# Mutating a minibinder against an actinomycete peptidoglycan-binding protein

Target, a peptidoglycan-binding protein from Actinomycetes: MRRLRVSAGLLVATAAMAVAGAPMAHASGNESPQYWNPICLAHGSQNWTVDGGTIPVPTEQLQYGNPYGTADCVEFLQALLGIPEDGSFGPQTNAAVRSFQQANLVRGYCGPVDGIVGPRTWFCLMAQN

Starting minibinder, 81 residues: RFFKNFRISRKAFRLFLKIFAKAKDEGEDFEIDEDIIEAIKKKFPDNYEDFLEFFKEFAELYRENRGKKKKKKFYFKKEKQ

Backbone model:
């Protein structure tokens, strides 16, 4: 029983793999999908630590009006927010980011309500999913 | 195109993140070794093969990108509130 180098308290239940092909009935950004494609992390990532918890967050900073974000990372963000994964950081994505930031403002480490997805906001999006 | 339509479950995603974070802390490439394969098979006995394929392809892509982006990019963090 060789332990993974990471003591993950993560165990359990097969995700609903059989339903992975039907994520189309999505609500308008109010549901998180139970499945993610984290390919964004391969484009670049950095370890971010809060309260002893470390998550490898994307190095890409995403925001409305920034043409340099990759579609892979915008799709990843949209999946974490539970909104359509169209790969475009538009007004709906901006509103969803700001709503997430507002809802988590009291935690103190998820970033300000500015619609900008940097390492703090990435951390909280990924830690809760 | 396996990456395009593949998704991993929440629990597979969390396991992946822990493995990846540890590899980054140790300065190693992200590699799938036998201990990781065994852990995945125990957690997902009925469908681990797709997760292993994803992890292998991710590791290859990450290694390629890491080799190309050695320099630290410009930090552009707003500190204003």

The site ran from the target's Gln34–Pro38 loop along its Ile39–His43 helix to strand residues Ser45–Asn47 and Pro56, and included target Phe76, Met126 and terminal Asn129. The binder met it with an N-terminal loop and helices 1 and 3.

All structures and binding changes came from computational prediction, not measurement. Each mutant was compared with the parent, the best design up to then, and replaced it only by outperforming it.

## Helix 1 and its flanks

Lys11→Arg and Phe13→Leu altered a lysine without stable contacts and a ring lying against target Trp36, Pro38 and Phe76. Predicted affinity held steady, and the parent stayed. In a shifted pose, Leu13 kept target Trp36 and Pro38 but lost Phe76, suggesting that a smaller hydrophobe could serve here.

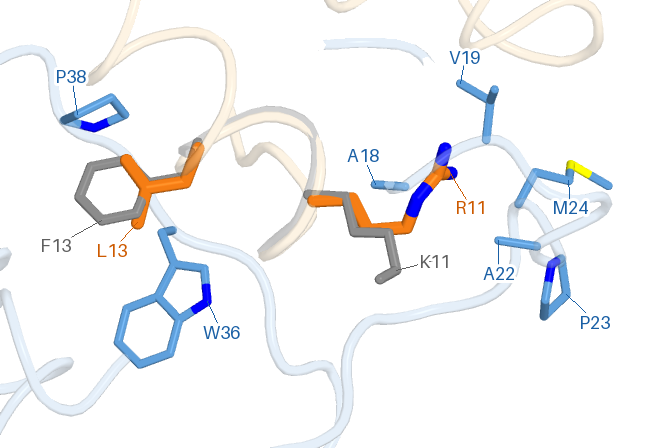
Phe13→Leu and Lys11→Arg near target Trp36 and Pro38, with the old binder overlaid on the new pose (old side chains gray, new orange, target residues blue). Here and below, any dashes link polar atoms that lie close in one sampled model; the text goes by what most predictions agree on, which may be fewer bonds.

Arg14→Ile came with Lys18→Ile. Arg14 had hydrogen-bonded to the backbone of target Asn129, while Lys18 had no regular partner. The change hurt predicted binding. The mutant could not be placed reliably; isoleucine's inability to donate that bond was one possible cause.

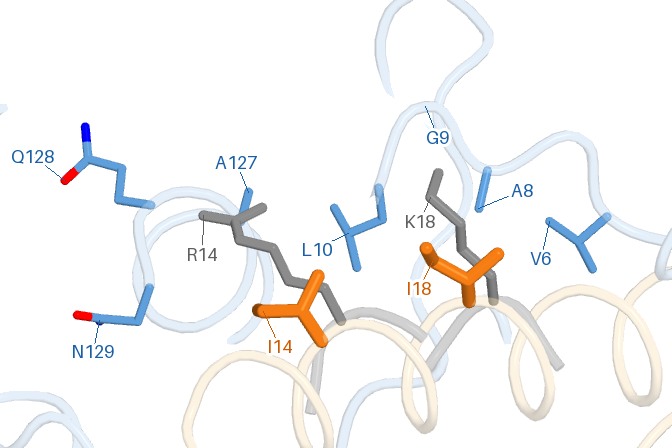
Arg14→Ile and Lys18→Ile on the parent's pose, near target Gln128 and Asn129.

Ser9→Trp, Arg14→His and Lys69→Ser replaced a serine against target Tyr35, the same arginine, and a lysine without lasting contacts. Modelled engagement waned sharply, leaving no dependable pose. Crowding by tryptophan or histidine's shorter reach may have contributed.

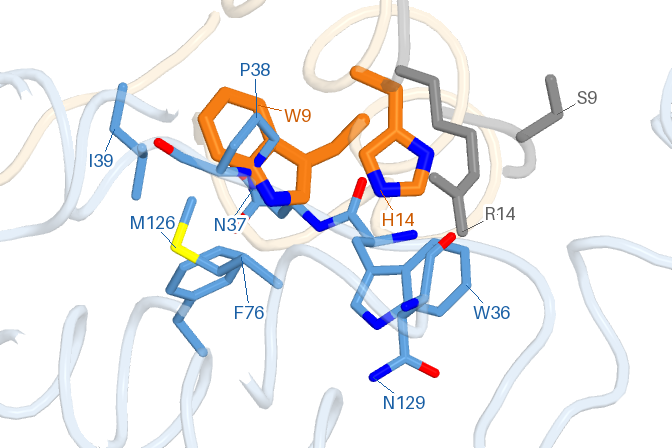
Ser9→Trp and Arg14→His on the parent's pose, with target Trp36, Pro38 and Asn129.

Glu28→His, Phe54→Asn and Glu79→Ile changed residues that had, respectively, grazed target Arg5, rested on target Pro38 and formed a salt bridge with target Arg120. Predicted affinity declined steeply, and no trustworthy pose emerged. Losing nonpolar cover for the proline, the charge pair, or both could have been responsible.

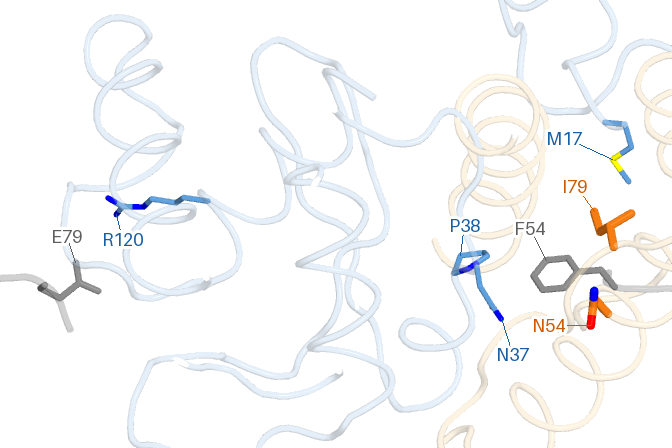
Phe54→Asn and Glu79→Ile on the parent's pose, with target Pro38 and Arg120.

## The N-terminal loop and the length of helix 1

Phe2→Leu and Ala12→Gln involved no residue in steady contact with the target. The change helped predicted binding, and this mutant became the parent. Neither new residue gained a partner, but the pose shifted and Ile8 moved its backbone hydrogen bond from target Trp36 to Gln34. Local contacts did not explain the gain.

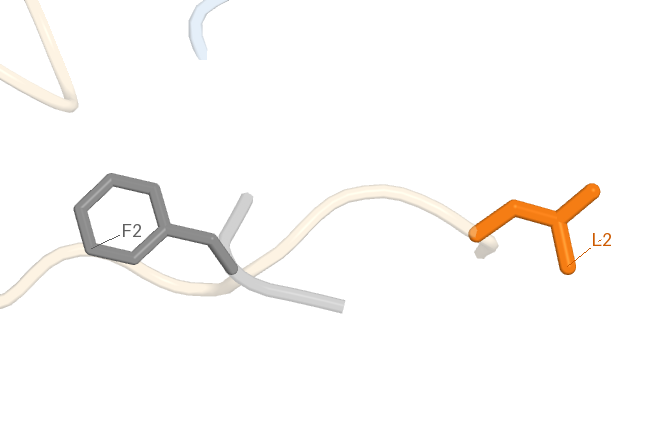
Phe2→Leu, with the old binder overlaid on the new pose and no target residue near enough to draw.

Phe16→Leu shrank a side chain that had only brushed target Leu41. Computed engagement waned. Leu16 lightly touched target Pro38 and Leu41, and the binder shifted. The ring may have helped position helix 1 despite its marginal contact.

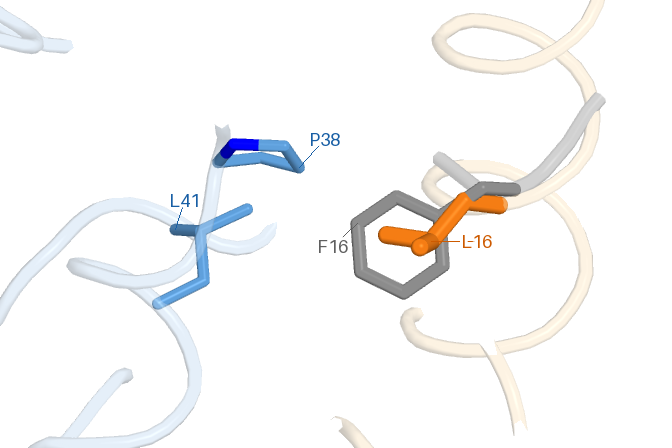
Phe16→Leu beside target Pro38 and Leu41, with the old binder overlaid on the new pose.

Ile8→Leu accompanied Lys24→Val. Ile8 had paired backbones with target Gln34 and leaned on Trp36; Lys24 had lain against target Ser45 and Gln46, bonding to the serine's backbone. Predicted affinity improved, and both mutations were kept. In a shifted pose, Leu8 paired with target Trp36 and covered Pro38, Val24 fitted against target Ser45–Asn47, and Lys4 gained a salt bridge to target Asp72. Closer nonpolar fit at either position may have helped.

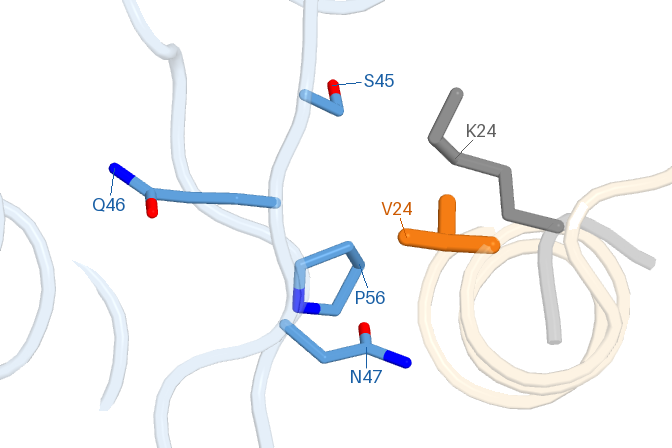
Lys24→Val beside target Ser45, Gln46 and Asn47.

Phe16→Leu and Val24→Glu altered the ring now on target Pro38 and the valine on target Ser45–Asn47. The change badly hurt predicted binding, with no reliable placement. Burying a carboxylate against the strand was plausibly costly, although Phe16→Leu had already been unfavorable alone.

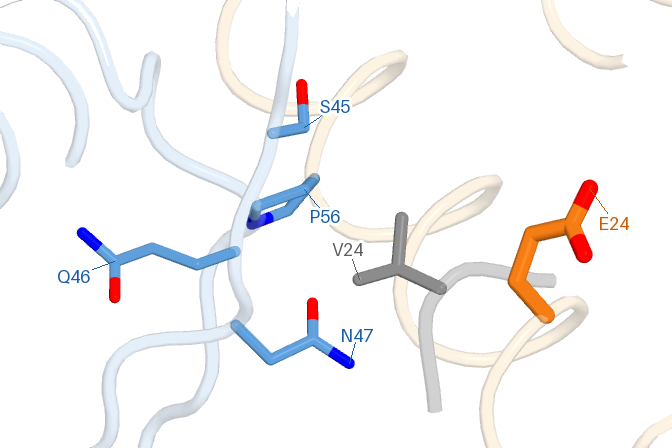
Val24→Glu on the parent's pose, beside target Ser45, Gln46 and Asn47.

## Helices 3 and 1

Arg66→Gln removed a helix 3 charge that had no consistent target partner. Modelled engagement intensified, and the mutation was carried forward. Gln66 also lacked a partner, while Asp25 regained a hydrogen bond to target Asn47. The effect was presumably indirect.

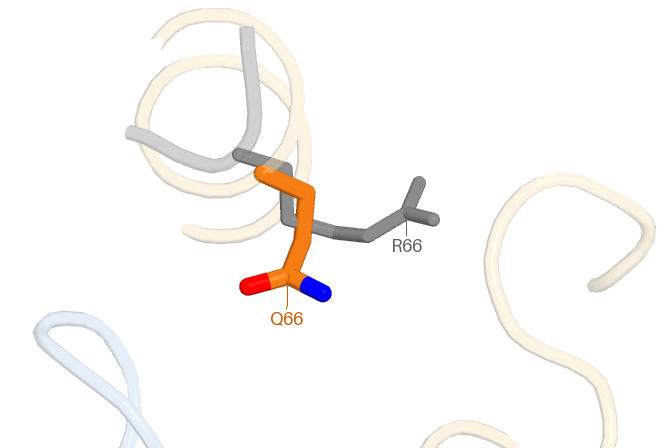
Arg66→Gln, with no target residue close enough to show.

Phe13→Thr, Leu17→Phe and Phe20→Leu reshaped helix 1's nonpolar face. Phe13 had touched target Trp36 and Phe76; Leu17, target Pro56 and Met126; and Phe20, target Leu41, Ser45 and Pro56. Predicted affinity declined. Thr13 made no stable contact, Phe17 added target Ile55, and Leu20 lost target Ser45. Uncovering the target's aromatic patch was a likely cost, though not one tested separately.

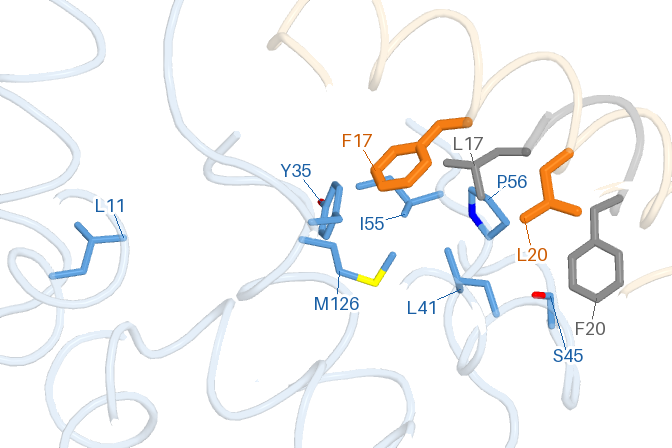
Leu17→Phe and Phe20→Leu among target Leu41, Ser45, Ile55, Pro56 and Met126.

Arg10→Lys and Arg14→Lys exchanged two basic residues. Arg10 had paired backbones with target Gln34 and rested on Trp36, while Arg14 had bonded to target Asn129. The change hurt predicted binding. Lys10 lay against target Asn129, Lys14 only skimmed it, and both hydrogen bonds disappeared. In this parent, charge alone seemed insufficient.

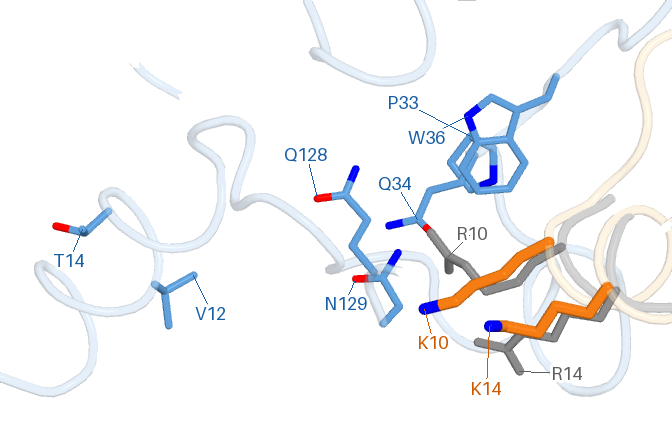
Arg10→Lys and Arg14→Lys near target Gln34, Trp36 and Asn129.

## Around target Asn37

Arg1→Ser, Phe3→Leu and Phe54→Tyr came together. Arg1 had no settled contact, Phe3 had touched target Ile39 and bonded through its backbone to target Asn37, and Phe54 had covered target Pro38. Computed engagement intensified, giving a new parent. Leu3 preserved its predecessor's contacts. Tyr54 kept target Pro38 and added hydrogen bonds to target Asn37 and the Ile39 backbone. Its hydroxyl plausibly suited this polar rim, but its contribution was not isolated.

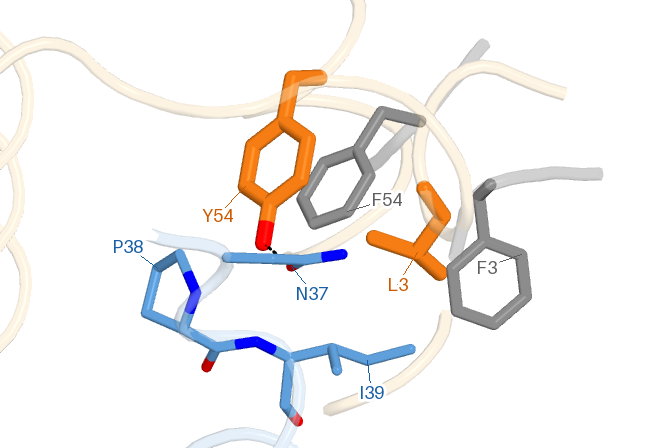
Phe3→Leu and Phe54→Tyr around target Asn37, Pro38 and Ile39.

Among the positions changed by Asn5→Glu, Phe6→Ala and Ala59→Val, only Phe6 had made contact, glancing off target Trp36 and Asn37. Predicted affinity improved, and all three were retained. Glu5 grazed target Asn37, and the backbones of Ala6 and Lys4 bonded to it, while Tyr54 lost its bond to that residue. Phe13 reached target Leu80 in the shifted pose. Removing a bulky ring may have let the loop settle.

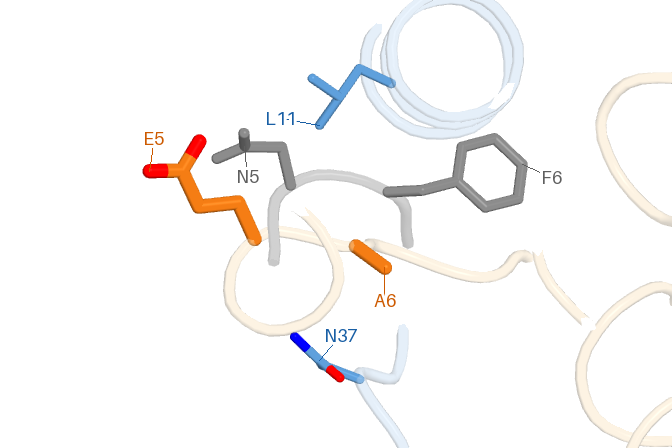
Asn5→Glu and Phe6→Ala near target Leu11 and Asn37, with the old binder overlaid on the new pose.

## Target Trp36, the C-terminus and the Ile39 helix

Arg10→Lys and Arg14→Lys returned with Ala21→Ser. Both arginines had bonded to the backbone of target Asn129, and Arg10 had also touched target Trp36. Ala21 had sat on target Pro56, its backbone bonded to target Asn47. The change was neutral for predicted binding and was not kept. Lys10 retained both partners, Lys14 lost its bond, and Ser21 added one to target Asn47. Either the serine or the parent's altered pose might have made the lysines tolerable.

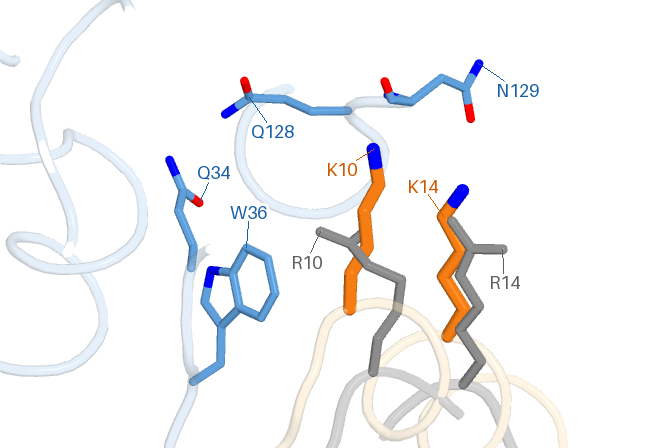
Arg10→Lys and Arg14→Lys beside target Trp36, Gln128 and Asn129.

Ser9→Gly, Phe13→Glu and Glu53→Ser replaced the serine on target Tyr35, the ring among target Trp36, Phe76, Leu80 and Asn129, and a glutamate without a regular partner. Modelled engagement waned. Gly9 lost its contact, and Glu13 kept only target Trp36. A charge probably suited this largely nonpolar patch poorly, and glycine may have loosened the loop.

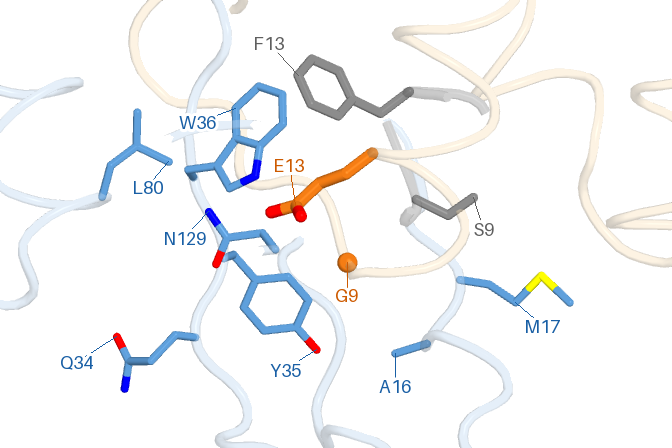
Ser9→Gly and Phe13→Glu near target Tyr35, Trp36 and Leu80.

Leu8→Ile, Arg10→Ile and Phe58→Arg spanned the interface. Leu8 had met target Trp36 and Pro38; Arg10, target Trp36 and Asn129; and Phe58, target Pro38, Ile39, Leu41 and Ala42. Predicted affinity fell steeply, with no credible pose. Placing arginine on that hydrophobic surface was a plausible cause, as was losing Arg10's hydrogen bond.

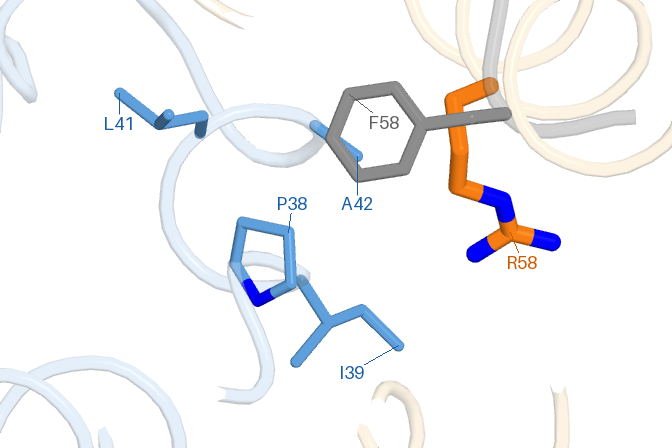
Phe58→Arg on the parent's pose, against target Pro38, Ile39, Leu41 and Ala42.

## The whole interface

The best design combined Arg1→Ser, Phe2→Leu, Phe3→Leu, Asn5→Glu, Phe6→Ala, Ile8→Leu, Ala12→Gln, Lys24→Val, Phe54→Tyr, Ala59→Val and Arg66→Gln. Its predicted binding was far better than the starting design's, and its interface was modelled with confidence.

Final sequence: SLLKEARLSRKQFRLFLKIFAKAVDEGEDFEIDEDIIEAIKKKFPDNYEDFLEYFKEFVELYRENQGKKKKKKFYFKKEKQ

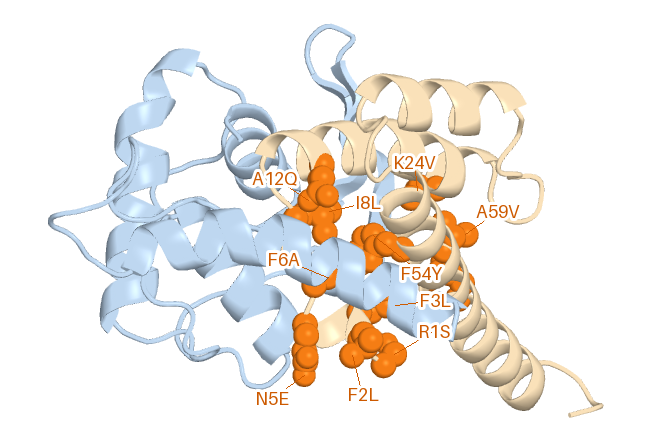
The final complex, with the target pale blue, the binder pale orange and side chains that differ from the start as orange spheres.

The predictions favored a loop whose backbone, at binder positions 3, 4, 6 and 8, bonded to target Trp36 and Asn37, with Lys4 facing target Asp72. On helix 1 they favored a hydrophobe at 13 against target Trp36, phenylalanine at 16, nonpolar Leu17 and Phe20 around target Pro56, and compact Val24 on the strand. Long hydrogen-bond donors at 10 and 14 suited target Asn129, arginine more consistently than lysine. On helix 3, aromatic rings at 54 and 58 covered target Pro38 and the adjoining helix.

The predictions disfavored leucine at 16. They also argued against polar or charged replacements at 13 and 58, asparagine at 54, glutamate at 24 and loss of the basic residues at 10 or 14, although those warnings all came from mutants carrying several mutations.